The target was the sulfate transporter/antisigma-factor antagonist STAS from Pseudobacteroides.

Target sequence: MDRTNSSDIILITNTVHGNNLTICFSGYLVYQNSGLAKEKLNENYKDSDGYILDFSKVTRIDSTGFGLILNFMSKKPKNSPVVAVVCDEFIMELFKITKIDRLVPLCSSIDEALKLISK

Starting minibinder sequence: MSIEEEVIEMLKNLIALDFKEEDAEEFVKILEKEGVDSAVSYIKRKAKSGSGIAGSYGFLRDFYKNAIKVMKNQ

In silico complex, binder last:
Amino acid sequence: MDRTNSSDIILITNTVHGNNLTICFSGYLVYQNSGLAKEKLNENYKDSDGYILDFSKVTRIDSTGFGLILNFMSKKPKNSPVVAVVCDEFIMELFKITKIDRLVPLCSSIDEALKLISK
Amino acid sequence: MSIEEEVIEMLKNLIALDFKEEDAEEFVKILEKEGVDSAVSYIKRKAKSGSGIAGSYGFLRDFYKNAIKVMKNQ
């Protein structure tokens, strides 16, 4: 198993919850894989009435990862709300320290995201 | 606080993830005085070889522009 070390792996998939596109991130959302992450995010993107960004399986994020989130926010349909699912306390604190939580409401589950996004 | 001021605070906090808080404060001073390109050049020079992920020139400039756009839409 010498293809990559674990710090270079990111998986991005999508599914639907209600009328919202859920984009699921898993692994590391960091500088070292940002090109691949951007490509995979674009592959999983489509216009939607709302978005749930599920970071519950993300174990590391750095400033480049937050930049990808902001790039997504700048390109989505203007009136489509976005909610982020963040479960890890350390990752949640990074959202708060960077103040990205002012742009993307946070919650801890898909169920909470569905309630929050419909408000 | 203006949209630009809020974005500058976000950038400061973002830079502080990878650099000393002093470096992030100097970044902000240069940004306010000389503009984003000069500030990005400053922090890029502070980045050590192979480190300083937030020092990527294009990334930080894109962040600044994208954050302003997003906040104006909200």

All structures and binding effects described here were computed rather than measured, and only experiments could confirm them.

## Step 1: positions 10 and 54

The change was p.Met10Thr/p.Ala54Ser, and the binder's predicted hold on the target became looser. Met10, in binder helix 1, had rested against target Lys99 and Leu103, whereas Ala54, in helix 4, had no stable partner. The variant could not be placed reliably on the target. Short, polar threonine may have been a poor substitute for methionine's long hydrophobic chain, but the swaps were not separated.

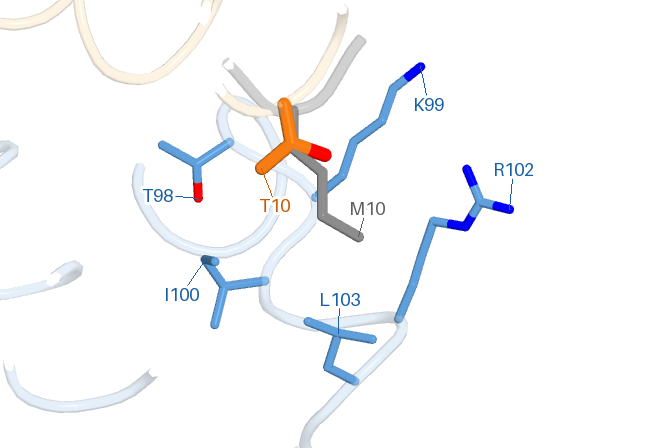
The p.Met10Thr swap, with the old side chain in gray, the new one in orange and target Thr98, Lys99, Ile100, Arg102 and Leu103 in blue. Throughout, dashed lines are the polar contacts of just the one model drawn; some don't hold up in repeat predictions, and the text doesn't count them.

## Step 2: position 17

Here is what p.Leu17Tyr did to the binder: it lowered predicted affinity. This helix 1 leucine had lain against target Phe66 and Thr98, but tyrosine met target Leu94 instead. Its larger, rigid ring probably could not settle into the same space.

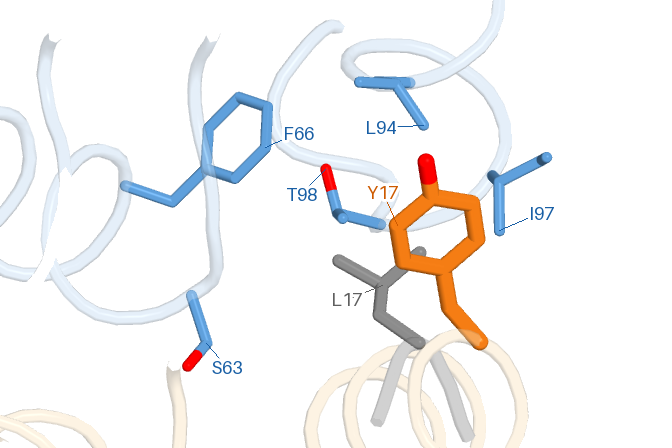
The p.Leu17Tyr swap with target Phe66, Leu94 and Thr98.

## Step 3: positions 9 and 10

For p.Glu9Lys/p.Met10Ser, binding was expected to fall steeply. In helix 1, Glu9 had formed a salt bridge with target Lys99, which binder Met10 also touched. No dependable bound arrangement emerged. A likely explanation was that one swap brought like charges together while the other removed hydrophobic surface.

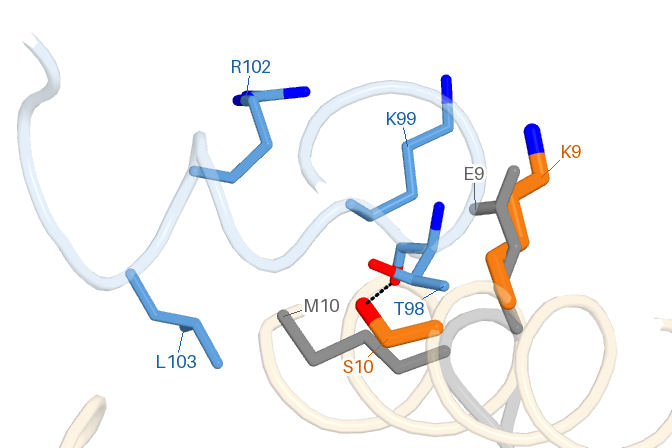
The p.Glu9Lys/p.Met10Ser swaps with target Thr98, Lys99, Arg102 and Leu103.

## Step 4: position 54

Compared with the parent sequence, meaning the best design so far, p.Ala54Pro produced tighter predicted binding. Alanine had made no lasting contact, whereas proline leaned on target Tyr31. Proline rings often pack well against aromatic side chains, which plausibly explained the gain. The swap was carried forward.

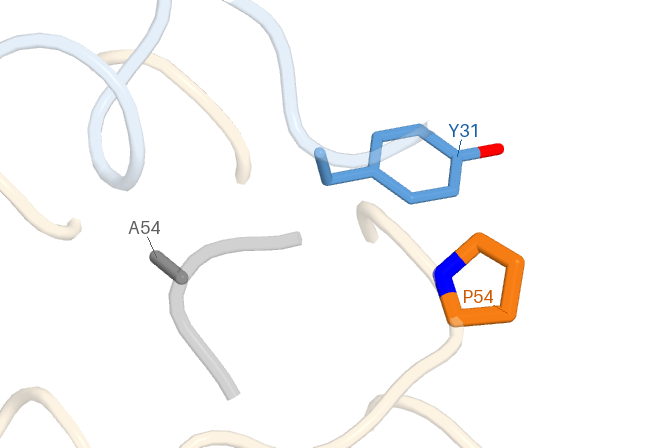
The p.Ala54Pro swap beside target Tyr31, with the old binder laid onto the new pose.

## Step 5: position 16

With p.Ala16Lys, the modelled hold was neither appreciably tighter nor looser. Neither residue at this helix 1 position engaged the target consistently, so the added charge apparently had little to act on. The parent sequence was retained.

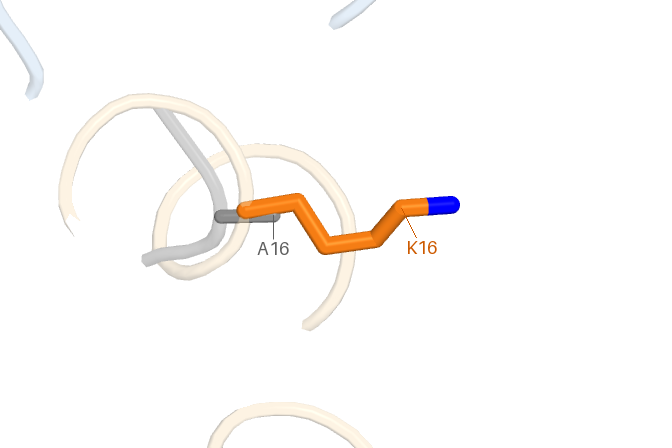
The p.Ala16Lys swap, with no target residue near enough to draw.

## Step 6: positions 9 and 63

The pair p.Glu9Gln/p.Phe63Asn lowered computed affinity. Phe63, in helix 4, had covered target Gly67, Leu70 and Ile100, of which asparagine kept only Leu70. Binder Gln9 merely grazed target Lys99, and other contacts shifted, with binder Phe59 leaving target Gly67. A small amide probably suited this nonpolar patch poorly, although the lost charge at position 9 could also have mattered.

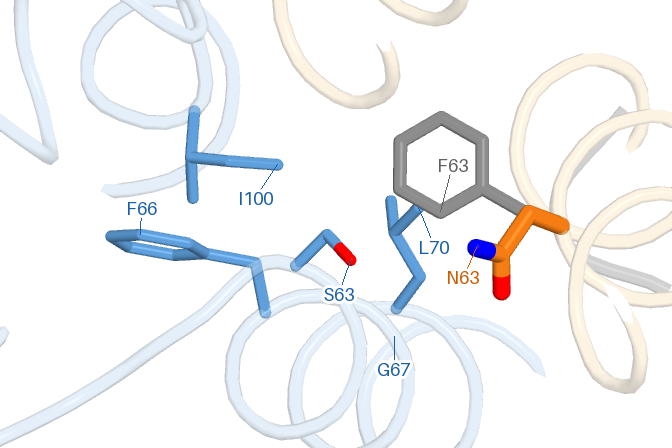
The p.Phe63Asn swap with target Phe66, Gly67, Leu70 and Ile100.

## Step 7: positions 66 and 74

For p.Asn66Gln/p.Gln74Trp, the prediction was a large fall in binding. Asn66, in helix 4, had touched target Leu70 and hydrogen-bonded to target Ser74, but the longer glutamine only rested against that serine. At the binder's C-terminus, tryptophan still met target Leu103 but lacked glutamine's hydrogen bond to its backbone. Binder Lys69 also lost its bond to the target Ser74 backbone, suggesting that precise polar geometry mattered here.

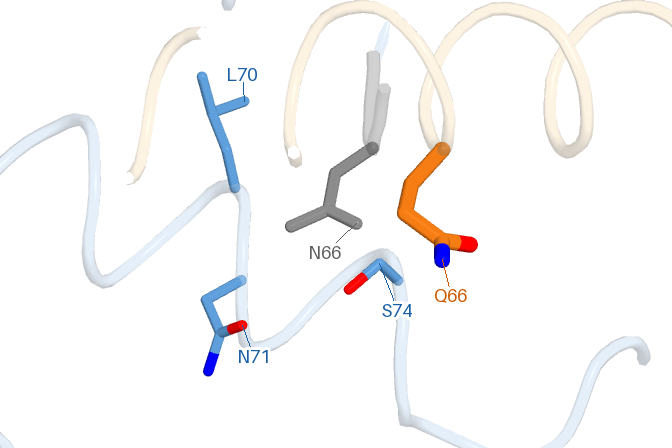
The p.Asn66Gln swap with target Leu70, Asn71 and Ser74.

## Step 8: positions 14 and 53

Relative to the parent sequence, p.Leu14Phe/p.Ile53Val produced much looser predicted binding. In helix 1, Phe14 kept leucine's contacts with target Ser63 and Phe66 and added Thr98 and Ile100. In helix 4, the shorter Val53 lost target Tyr31 and only brushed Gln32. Crowding by the new ring, the loss at Tyr31, or both may have outweighed the extra contacts.

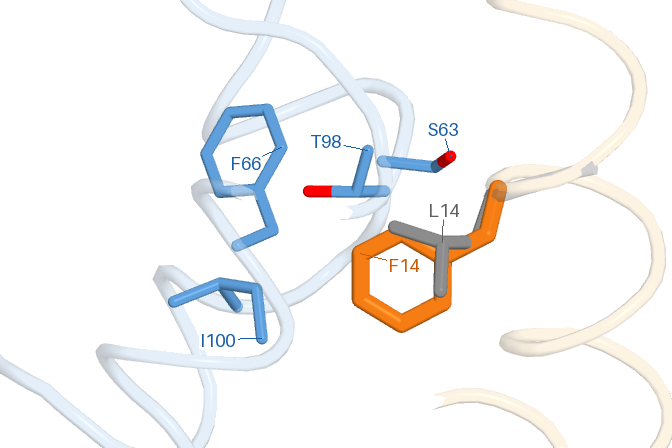
The p.Leu14Phe swap with target Ser63, Phe66, Thr98 and Ile100.

## Step 9: positions 55 and 71

The change was p.Gly55Pro/p.Met71Lys, and the computed hold loosened. Both swaps lay in helix 4. Pro55 skimmed target Tyr31 and Thr64, where glycine had made no regular contact, and Lys71 touched target Leu103 as methionine had. The contacts left the loss unexplained, though proline might have strained the helix, or a charge might have been unwelcome beside leucine.

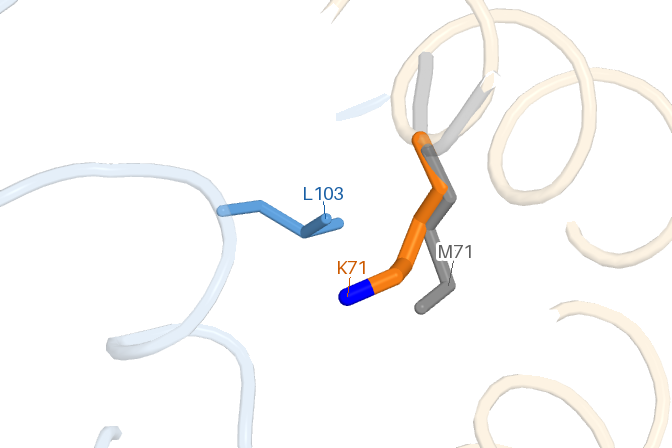
The p.Met71Lys swap beside target Leu103.

## Step 10: positions 53 and 57

Introducing p.Ile53Asn/p.Tyr57Leu into helix 4 lowered predicted affinity. Asn53 still met target Tyr31, while Leu57 gave up tyrosine's faint contact with target Ser63. An amide was probably a poorer partner for the target's aromatic ring than isoleucine, though either swap could have been responsible.

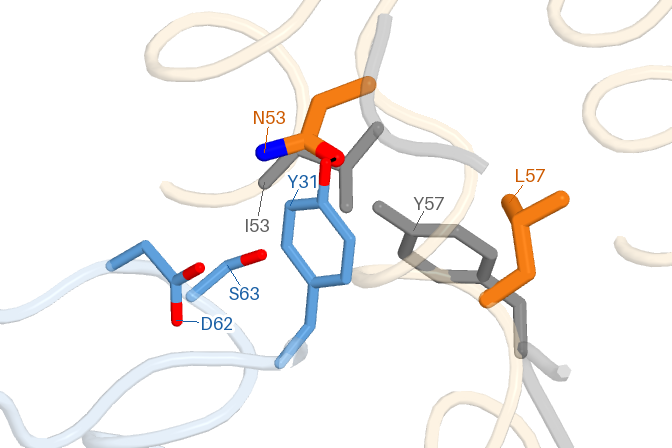
The p.Ile53Asn/p.Tyr57Leu swaps with target Tyr31, Asp62 and Ser63.

## Step 11: positions 10, 18, 67 and 70

For p.Met10Phe/p.Asp18Leu/p.Ala67Val/p.Val70Ile, binding was expected to drop sharply. In helix 1, Met10 had touched target Lys99 and Leu103, and Asp18 had hydrogen-bonded to target Ser63 despite the nearby negative charge of target Asp62. In helix 4, Ala67 and Val70 had both met target Leu70. The variant's placement was too uncertain to interpret, but leucine could not supply aspartate's hydrogen bonding, and the other, bulkier replacements may have overfilled the interface.

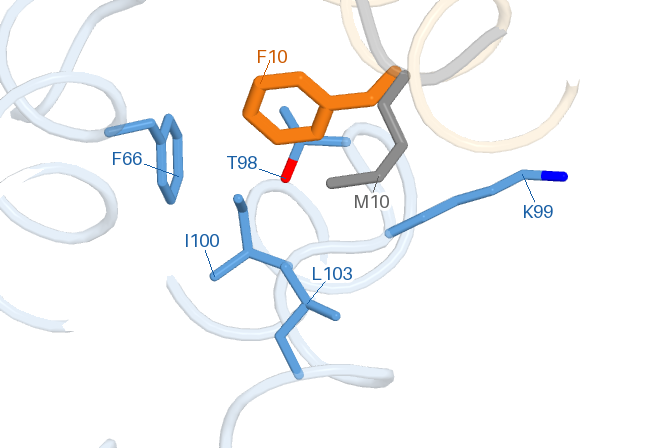
The p.Met10Phe swap with target Phe66, Lys99 and Leu103, the variant being laid onto the earlier design's pose.

## Step 12: positions 14 and 70

Against the parent sequence, p.Leu14Met/p.Val70Ala gave far looser modelled binding. Binder Met14 preserved leucine's contacts and also reached target Thr98. Binder Val70 had nestled among target Leu70, Met73, Ser74 and Leu103, whereas alanine reached only Met73. That lost packing seemed the more obvious cost, although a penalty from methionine could not be excluded.

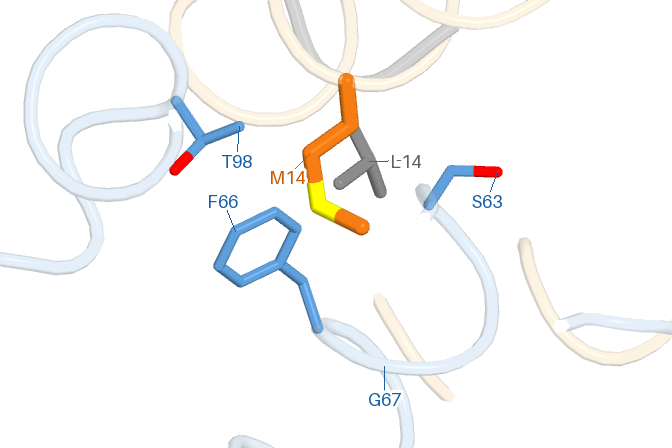
The p.Leu14Met swap with target Ser63, Phe66, Gly67 and Thr98.

## Step 13: positions 6 and 54

With p.Glu6Thr/p.Pro54Met, the predicted hold was looser. Glu6, in helix 1, had formed a salt bridge with target Arg102, which neutral threonine scarcely reached. Binder Met54 lacked proline's contact with target Tyr31. Either loss could have contributed.

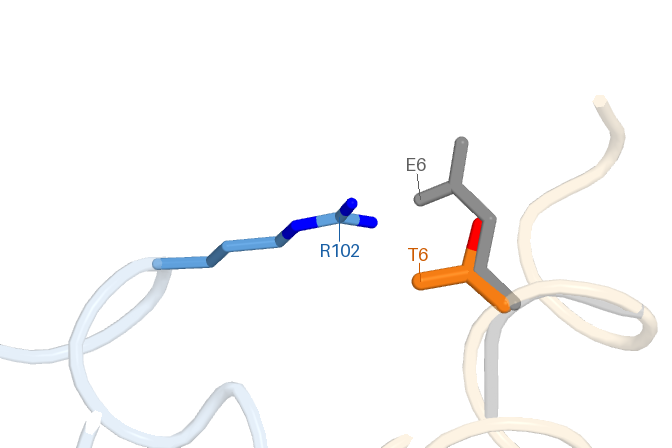
The p.Glu6Thr swap beside target Arg102.

## Step 14: positions 59 and 74

The pair p.Phe59His/p.Gln74Asp left computed affinity about unchanged. In helix 4, His59 kept phenylalanine's contacts with target Ser63 and Thr64, lost Gly67 and gained a hydrogen bond to Ser63. The binder's terminal Asp74 let go of target Leu103, while its Met10 picked up target Ile100. Gains and losses may have cancelled, and neither swap was kept.

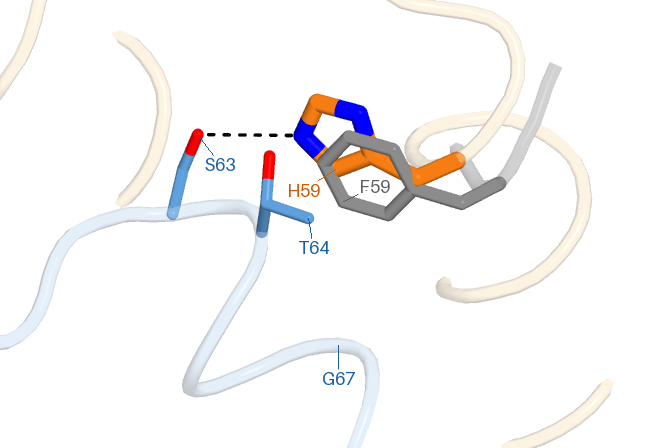
The p.Phe59His swap with target Ser63, Thr64 and Gly67.

## Step 15: positions 6, 14, 59 and 63

For p.Glu6Arg/p.Leu14Thr/p.Phe59His/p.Phe63Gly, predicted binding fell a long way. No trustworthy complex was obtained. Because His59 had been tolerated in step 14, suspicion fell on the other swaps. These reversed the charge facing target Arg102, shrank the side chain against target Phe66 and removed the ring covering target Gly67, Leu70 and Ile100. Glycine may also have destabilized helix 4.

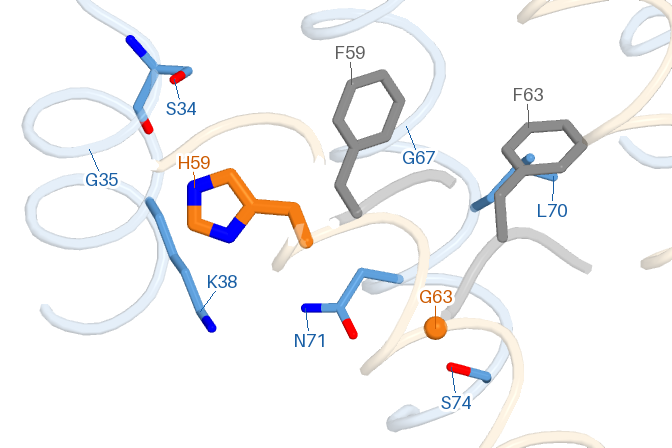
The p.Phe59His/p.Phe63Gly swaps with target Ser34, Lys38, Gly67, Leu70 and Asn71.

## Step 16: positions 13 and 27

Compared with the parent sequence, p.Asn13Gln/p.Phe27Tyr produced tighter predicted binding. In helix 1, Gln13 lost asparagine's hydrogen bond to the target Ile97 backbone but lay against both Ile97 and Thr98. Position 27, in helix 2, had no steady target partner before or after. The backbone of binder Pro54 also gained a hydrogen bond to target Tyr31, so a subtle repositioning may have helped. Both swaps were carried forward.

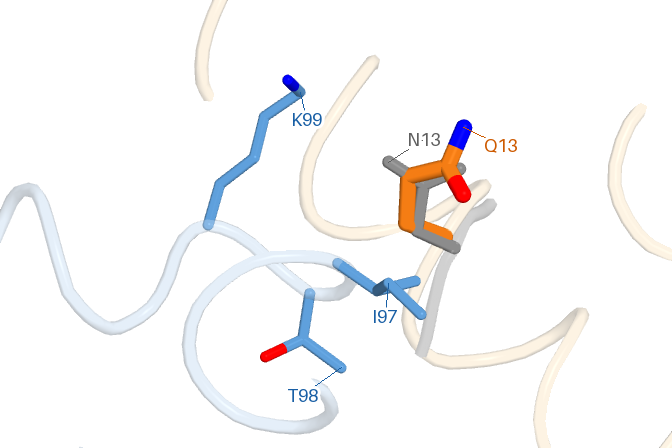
The p.Asn13Gln swap with target Ile97, Thr98 and Lys99.

## Step 17: positions 13, 16, 47 and 64

The change was p.Gln13Ala/p.Ala16Lys/p.Ala47Asn/p.Tyr64Met, and the modelled hold tightened. Binder Ala13 now only grazed target Ile97 and Thr98, while positions 16, 47 and 64, in helices 1, 3 and 4, remained without stable target contacts.

Elsewhere, binder Phe63 gained packing against target Phe66, Gly67 and Ile100, as binder Leu14 and Leu17 withdrew from that phenylalanine. The helices may have reseated, but no single swap could be credited, and Lys16 alone had been neutral earlier. All four entered the parent sequence.

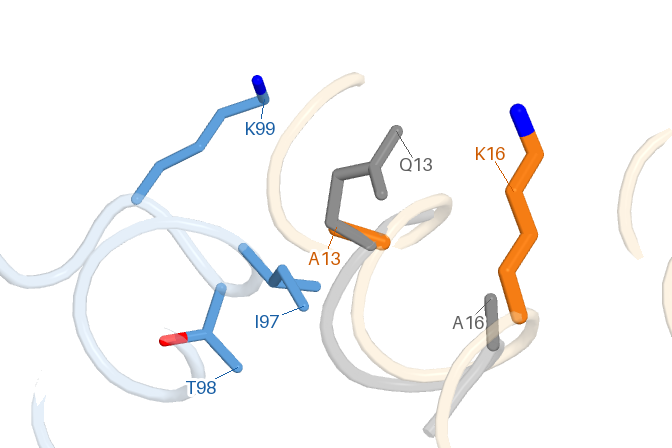
The p.Gln13Ala/p.Ala16Lys swaps with target Ile97, Thr98 and Lys99.

## Step 18: positions 54 and 73

Making p.Pro54Glu/p.Asn73Lys, at opposite ends of helix 4, raised predicted affinity. Asn73 had touched target Lys78, whereas Lys73 hydrogen-bonded to the backbone of target Ser74. Glu54 gave up proline's packing against target Tyr31, but the backbone of binder Ser51 formed a hydrogen bond to that tyrosine. The new bonds may have more than repaid the loss, and both swaps were kept.

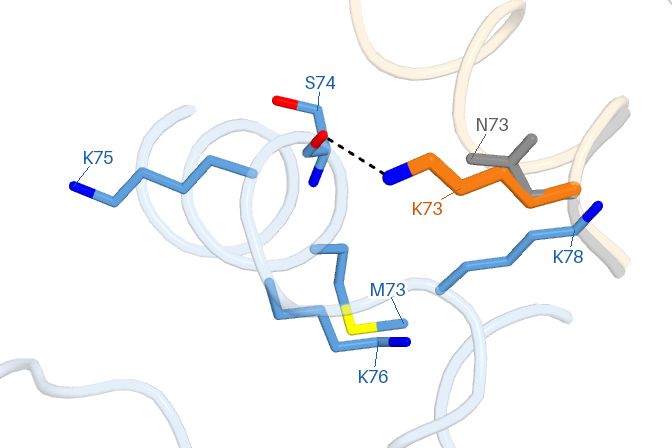
The p.Asn73Lys swap with target Met73, Ser74, Lys76 and Lys78.

## Step 19: positions 17 and 70

For p.Leu17Ile/p.Val70Ala, binding was expected to fall. Binder Ile17, like the leucine it replaced, made only glancing contacts. Binder Ala70 kept target Met73 but lost Leu70 and Ser74, and binder Met10 slipped off target Leu103. New contacts with target Asn71, Lys76 and Lys99 apparently did not compensate. As in step 12, alanine seemed too small, although it was never tested alone.

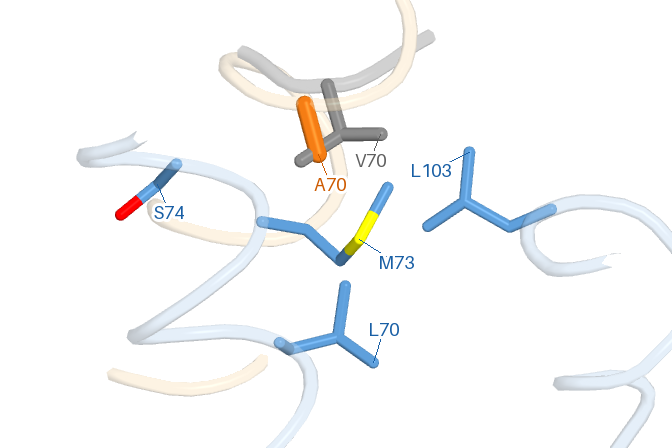
The p.Val70Ala swap with target Leu70, Met73, Ser74 and Leu103.

## The resulting design

The best design came from step 18 and was predicted to bind far better than the start, with a confidently modelled interface. Its net changes were p.Asn13Ala/p.Ala16Lys/p.Phe27Tyr/p.Ala47Asn/p.Ala54Glu/p.Tyr64Met/p.Asn73Lys.

Final sequence: MSIEEEVIEMLKALIKLDFKEEDAEEYVKILEKEGVDSAVSYIKRKNKSGSGIEGSYGFLRDFMKNAIKVMKKQ

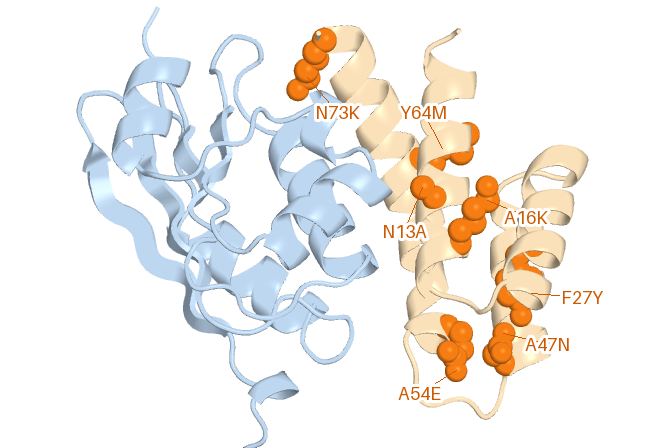
The final complex, with the target in pale blue, the binder in pale orange and side chains differing from the start as orange spheres.

## What the target asked of a binder

The predictions favored keeping the hydrophobic face of helices 1 and 4, although most positions were tested only in combination. Binder Met10 and Met71 lay against target Leu103, and binder Leu14 against target Ser63 and Thr98. The binder's aromatic Phe63 covered target Phe66, Gly67, Leu70 and Ile100, its compact Ala67 and Val70 fitted against target Leu70, and its branched Ile53 met target Tyr31. Binder position 59 appeared to accept either a phenylalanine or a histidine ring.

Around this core, the favored design offered hydrogen bonds from Asp18 to target Ser63, from the Ser51 backbone to target Tyr31, from Asn66, Lys69 and Lys73 to target Ser74, and from Gln74 to the target Leu103 backbone.

The predictions disfavored variants that shrank core side chains or made them polar, put larger rings at binder positions 10, 14 or 17, or set positive charges opposite target Lys99 and Arg102. They rewarded leaving the core residues in place while adjusting the rim and positions outside the interface.